Researcher: Which surface does this nanobody cover on its target, a DUF3558 domain-containing protein from Actinoalloteichus?

The target sequence is: MTRSLSTRRWTAAPTAFVLAGAIAGCTTAEAGRSLPVEEGPTAVDTSSAHPGASGTPDATVGEKLAAMHPCEVLSDEQLDGIGLDPATATLDDVGVIYACNYRPGPGIRPSVALNLDTYGGVDTLELTNYQPEETQVGSLRALRITDSLDIEFCQFALDLDGEATVSVMVRGIRDGGSTDEPCEMAERVATAVEPLLPR

The starting nanobody is: EVQLAESGGGLVEPGGSLRLSCAASGRTGAFFRNGWGRQAPGKQRELVATIYFYFLIFYVDSVKGRFTISRDNAKNTVYLQMNSLKPEDTAVYYCNARPGSFLHDEDDSWGQGTQVTVSS

Modeller: Mostly a set of strands and adjoining loops. With each chain numbered sequentially, the binder's CDR2 lies across target V96, I97 and M169 and reaches the loop around target E126. CDR1 meets target V94, and CDR3 and the framework add contacts. All structures and outcomes here are computed, not measured.

Researcher: The starting design is our first reference. Is Y52F/S101K a stronger or weaker binder?

Modeller: Much weaker, by prediction, with no reliable pose. Binder Y52 rests on target V96 and I97, and binder S101 grazes target R171. Lysine might repel that arginine, but the lost tyrosine hydroxyl could also matter.

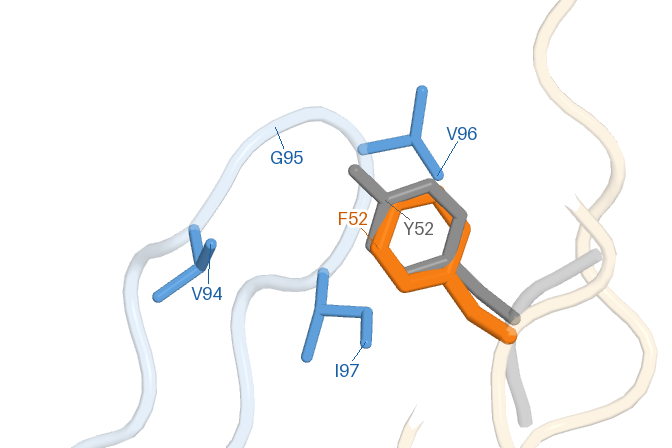
Y52F beside target V94 to I97, with the old side chain gray, the new one orange and target residues blue. Dashes in these pictures mark polar contacts in a single prediction; the discussion ignores those that don't recur across predictions.

Researcher: Does L56P/F58L bind more tightly or more loosely?

Modeller: Far more loosely in the model, which finds no dependable placement. In the reference, binder L56 touches target V96 and D117, and binder F58 touches target L35. Proline restricts the backbone and may distort CDR2.

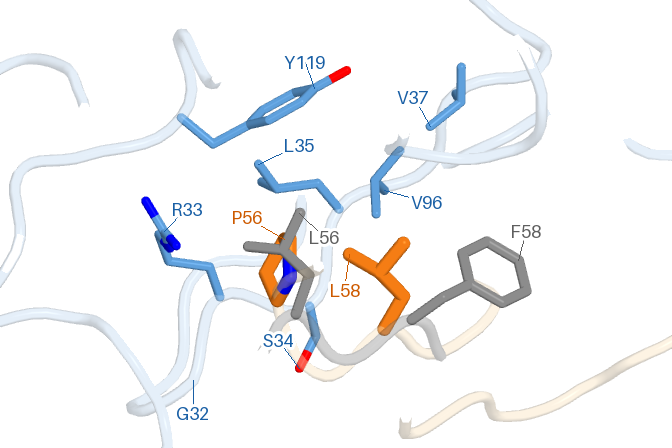
L56P/F58L overlaid on the earlier pose, near target L35, V96 and Y119.

Researcher: Should F53I/F58Y go into affinity maturation?

Modeller: Yes, it is predicted to boost binding and becomes the reference. Binder residue 53 keeps target M169 and trades R171 for I97, a plausible partner for a branched hydrocarbon. Binder residue 58 leaves target L35 and brushes V96. The pose moves, bringing binder L103 against target D92. Neither change can be credited alone.

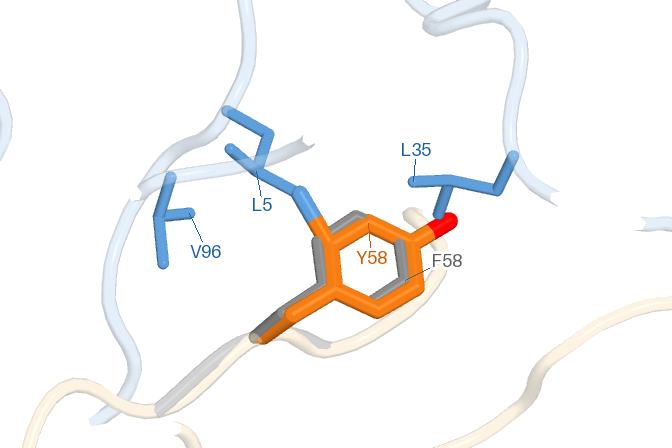
F58Y near target L35 and V96, with the old binder overlaid on the new pose.

Researcher: Is F32L/Y52N stronger or weaker than that?

Modeller: Much weaker, as computed. Binder F32 covers target D92, V94 and I97, whereas leucine only skims I97. Binder N52 keeps target I97 but loses V96, and hydrogen bonds rearrange elsewhere. Removing both rings probably leaves this hydrophobic patch poorly covered.

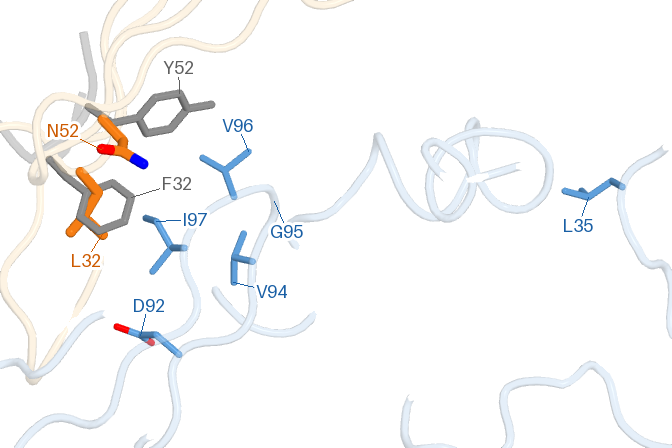
F32L/Y52N beside target D92, V94, V96 and I97.

Researcher: Does Y54H tighten or loosen binding?

Modeller: It is predicted to loosen it greatly, leaving no trustworthy pose. Binder Y54 spans target I97, A99, A113, N115 and M169. Histidine is smaller and more polar, and probably cannot fill that largely nonpolar site.

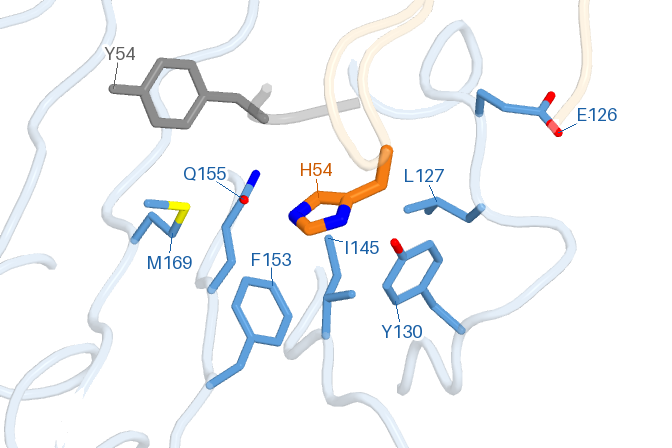
Y54H overlaid on the earlier pose, near target F153, Q155 and M169.

Researcher: Is F55L worth taking into maturation?

Modeller: Yes, predicted binding improves, and this is the new reference. Binder L55 keeps target L125, Y130 and I145 and the backbone hydrogen bond to E126, but gives up packing against E126, L127, F153 and Q155. The pose adjusts, so a smaller hydrophobic group may let the loop seat better despite touching less.

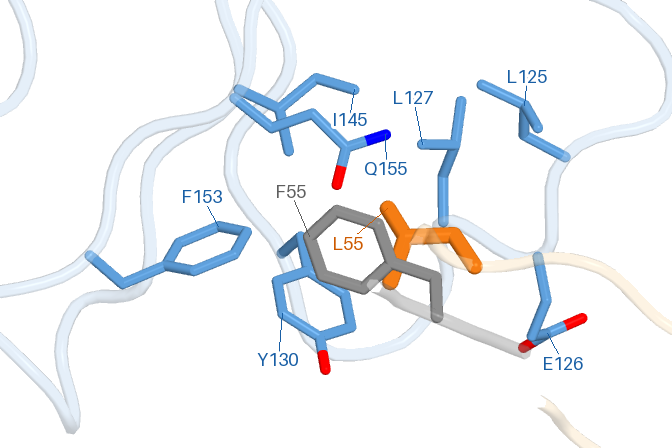
F55L among target L125, E126, Y130 and I145.

Researcher: Is Y54T/I57Y stronger or weaker?

Modeller: Weaker, in the prediction. Binder T54 retains a backbone hydrogen bond to target Q155 but none of the tyrosine's packing, while binder Y57 meets target E126 as isoleucine does. CDR3 gains contacts, but binder L55 loses its backbone bond to target E126. The vacated tyrosine site is a likely cost.

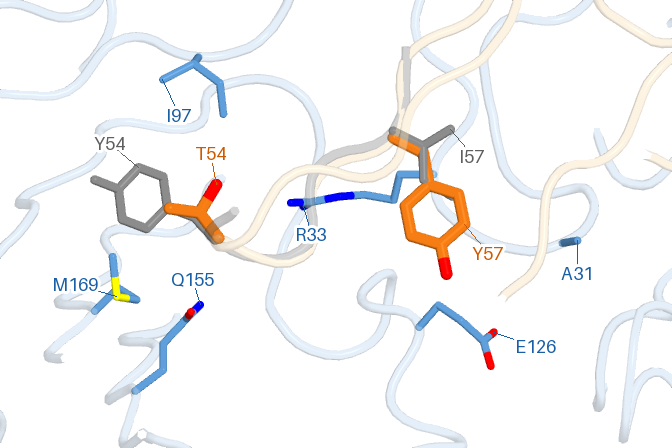
Y54T/I57Y near target I97, E126, Q155 and M169, with the old binder overlaid on the new pose.

Researcher: Does I57L/D108N hold more tightly or more loosely?

Modeller: More loosely, according to the model. Binder residue 57 still lies against target E126, and binder residue 108 has no lasting contact either way. The shifted pose separates binder F102 from target N101 and binder L103 from target D92, so the effect may be indirect.

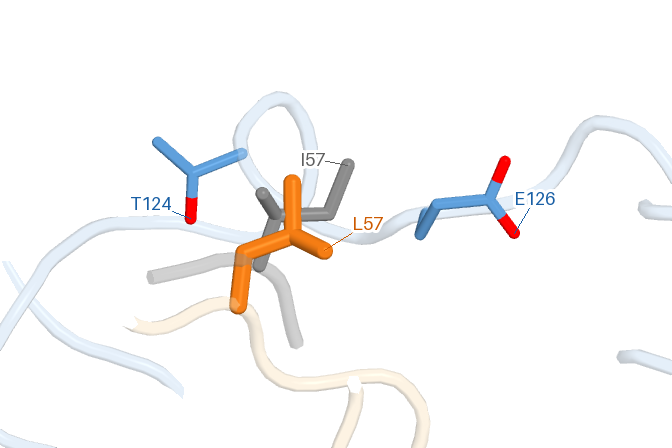
I57L beside target T124 and E126.

Researcher: Should I53G/L55F go into maturation?

Modeller: No, it is expected to undermine binding severely, and no credible pose emerges. Glycine removes the binder side chain resting on target M169 and makes the loop more flexible. Restoring phenylalanine beside target Y130 and I145 also reverses a favorable change.

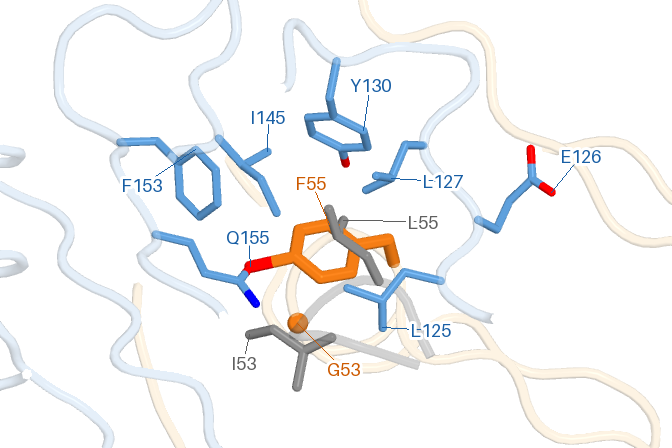
I53G/L55F near target L125, Y130, I145 and F153.

Researcher: Is R33N/I57P stronger or weaker?

Modeller: Much weaker by prediction, without a convincing pose. Binder R33 only brushes target V94, while binder I57 rests on target E126. Proline might disturb the nearby backbone pairing with E126, though its effect is not isolated.

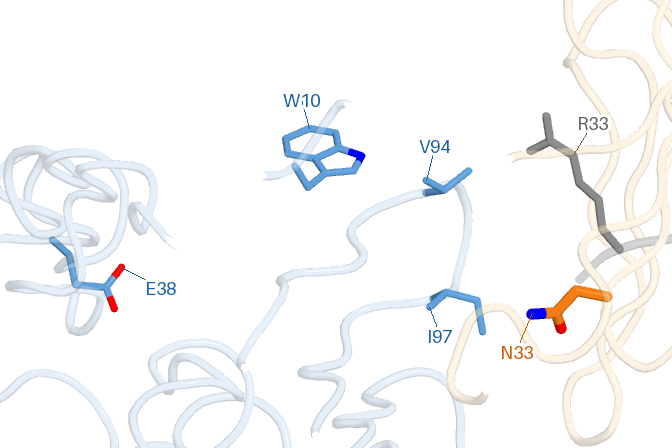
R33N with target V94 and I97.

Researcher: Does D108W bind more tightly or more loosely?

Modeller: Far more loosely, as modelled, with the placement uncertain. Binder D108 has no persistent target contact, so contacts do not explain this. Replacing a charge with a bulky ring might alter CDR3's shape.

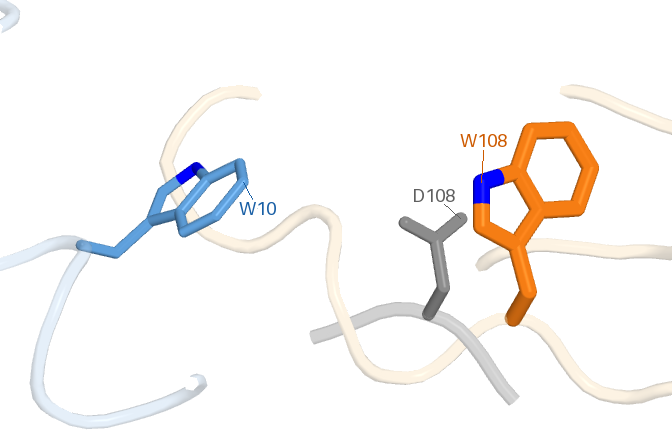
D108W with target W10.

Researcher: Does F32Y/Y54R belong in maturation?

Modeller: No, predicted binding falls sharply, and the model cannot place it reliably. The pair adds a hydroxyl to the binder ring covering target V94 and I97, and puts a charge where binder Y54 meets target A113 and M169. Both patches probably resist extra polarity.

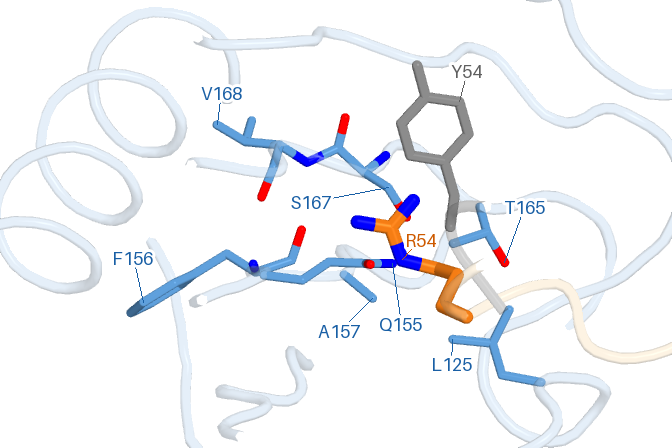
Y54R overlaid on the earlier pose, near target Q155, T165 and S167.

Researcher: Is L103Y/H104L stronger or weaker?

Modeller: Much weaker in the computed complex. Binder L103 sits against target D92 and V94, with a backbone hydrogen bond to D92, and binder H104 grazes D92. Neither replacement keeps a steady contact, suggesting that this stretch of CDR3 no longer fits.

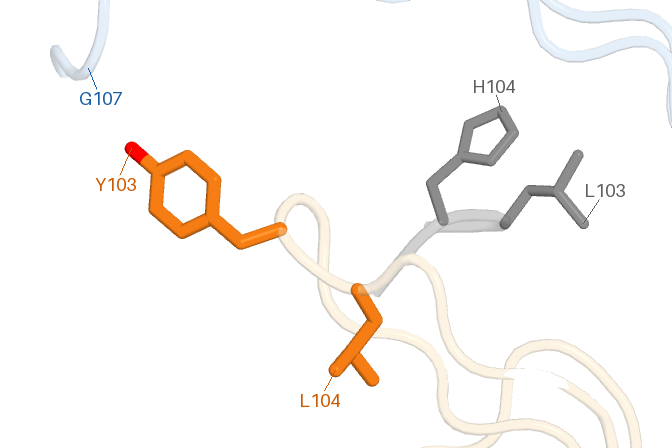
L103Y/H104L near target G107, with the old binder overlaid on the new pose.

Researcher: Does L103S tighten or loosen binding?

Modeller: Neither; it is predicted to bind about as well, and the reference stays. Binder S103 keeps target V94 and the backbone bond to D92, and swaps packing on D92 for another hydrogen bond. That may offset binder F102 losing target S111.

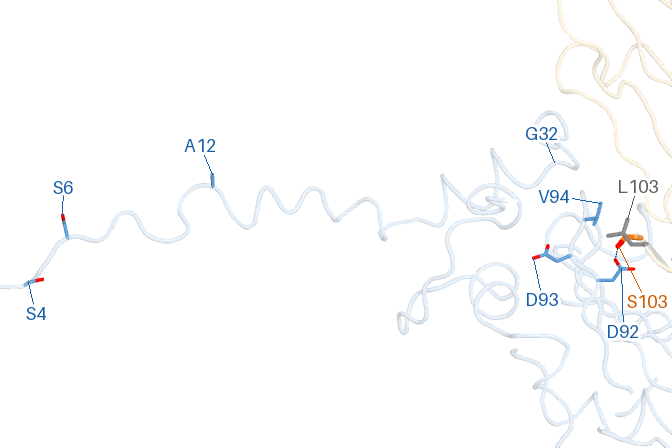
L103S beside target D92, D93 and V94.

Researcher: Should F32L/D107L go into maturation?

Modeller: No, it is predicted to weaken binding greatly. Binder L32 still reaches target V94 and I97, and binder residue 107 has no regular contact before or after. However, the pose moves, and binder L103 loses target D92 while binder Y58 loses target V96. Either change could be responsible.

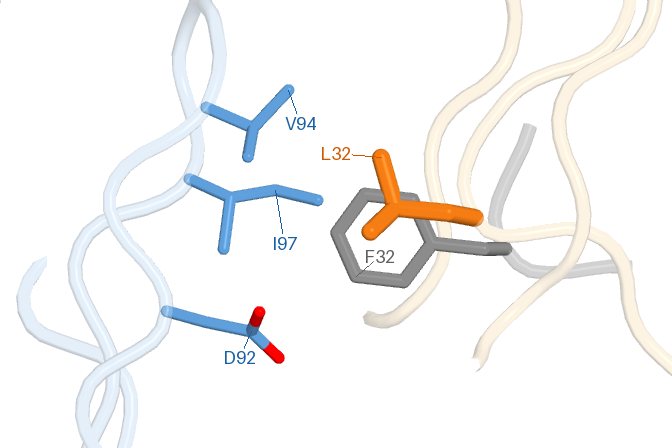
F32L beside target D92, V94 and I97.

Researcher: Is L56R/D107E stronger or weaker?

Modeller: Stronger, by prediction, so it becomes the reference. Binder R56 keeps target V96, adds Y119, and turns a simple contact with D117 into a salt bridge. It also hydrogen-bonds to the target backbone at G120 and T124 and to the T124 side chain, although binder Y54 loses target A99 and Q155. Binder residue 107 still makes no steady contact, so arginine is the likelier cause, though it is not tested alone.

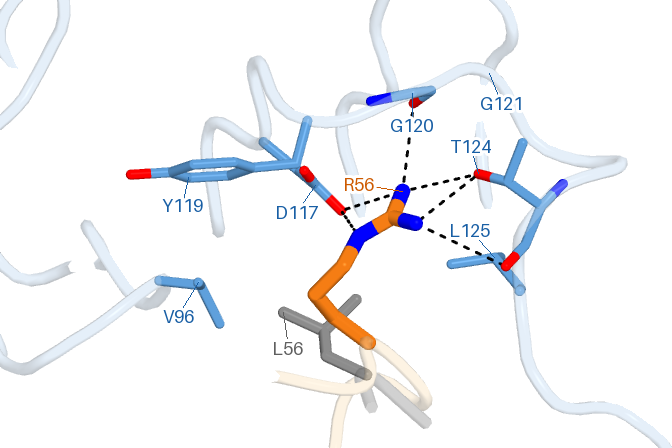
L56R among target V96, D117, Y119, G120 and T124.

Researcher: Does R56M/F102N bind more tightly or more loosely?

Modeller: More loosely, the model suggests. Binder M56 touches target V96, D117 and Y119 but lacks arginine's salt bridge and hydrogen bonds. Binder F102 covers target N101, S111 and V112, whereas asparagine only skims D92 and N101. Binder S101 also loses its hydrogen bond to target R171. Both changes plausibly contribute.

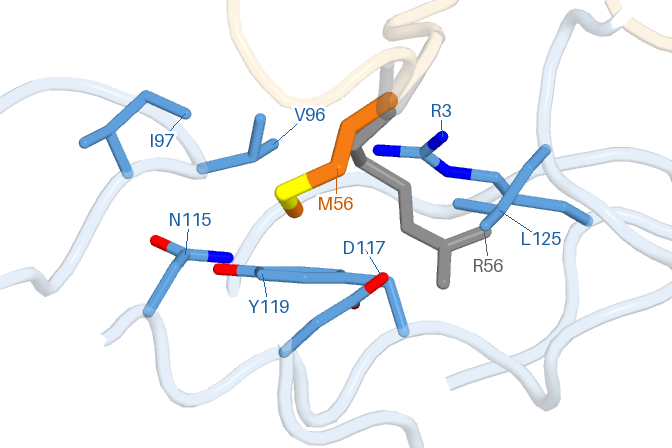
R56M near target V96, D117 and Y119, with the old binder overlaid on the new pose.

Researcher: Should Y54I/L103F go into maturation?

Modeller: No, it is expected to reduce binding. Binder I54 keeps target I97 and N115 and adds V96, but loses A113 and M169. Binder F103 leaves target D92 and V94 for the target's R103 and S111. Hydrophobicity alone seems insufficient without the right shape.

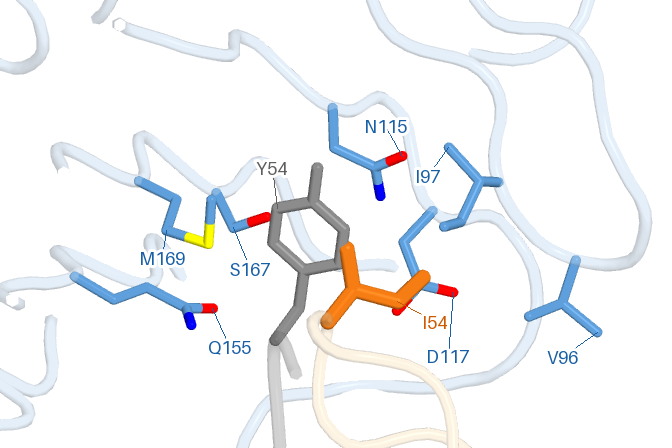
Y54I among target V96, I97, N115 and M169.

Researcher: Which design is best overall, and what does this target want?

Modeller: The best carries F53I/F55L/L56R/F58Y/D107E. Its predicted binding is far better than the starting design's, and its interface is modelled with confidence.

Its sequence is: EVQLAESGGGLVEPGGSLRLSCAASGRTGAFFRNGWGRQAPGKQRELVATIYIYLRIYYVDSVKGRFTISRDNAKNTVYLQMNSLKPEDTAVYYCNARPGSFLHDEEDSWGQGTQVTVSS

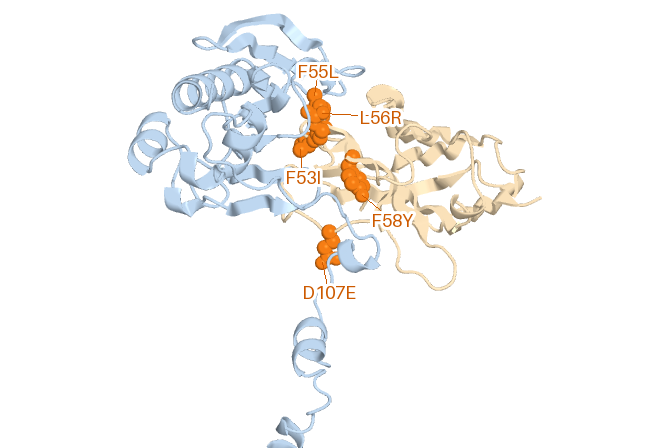
The final complex, with the target pale blue, the binder pale orange and side chains that differ from the start as orange spheres.

Modeller: The predictions favor a hydrophobic center with polar anchors around it. Binder F32 and Y52 cover target V94, V96 and I97, and binder I53 rests on target M169. Tyrosine at binder 54 outperforms every variant replacing it. At binder 55, leucine is preferred to phenylalanine against target Y130 and I145, with its backbone paired to E126. Arginine at binder 56 appears to suit target D117 and the neighboring hydrogen-bond acceptors.

In CDR3, the favored design keeps binder S101 bonded to target R171 and binder F102 against target N101, S111 and V112. Binder 103 accepts leucine or serine beside target D92. Framework R71 and N73 add hydrogen bonds to target N129, and N73 also to Y130.

The predictions discourage proline or glycine substitutions in the contacting stretch of CDR2, replacing F32 or Y52, and aromatic rings at binder 103, although that evidence comes from paired changes. They also disfavor tryptophan at binder 108, so even a position without steady target contact can matter.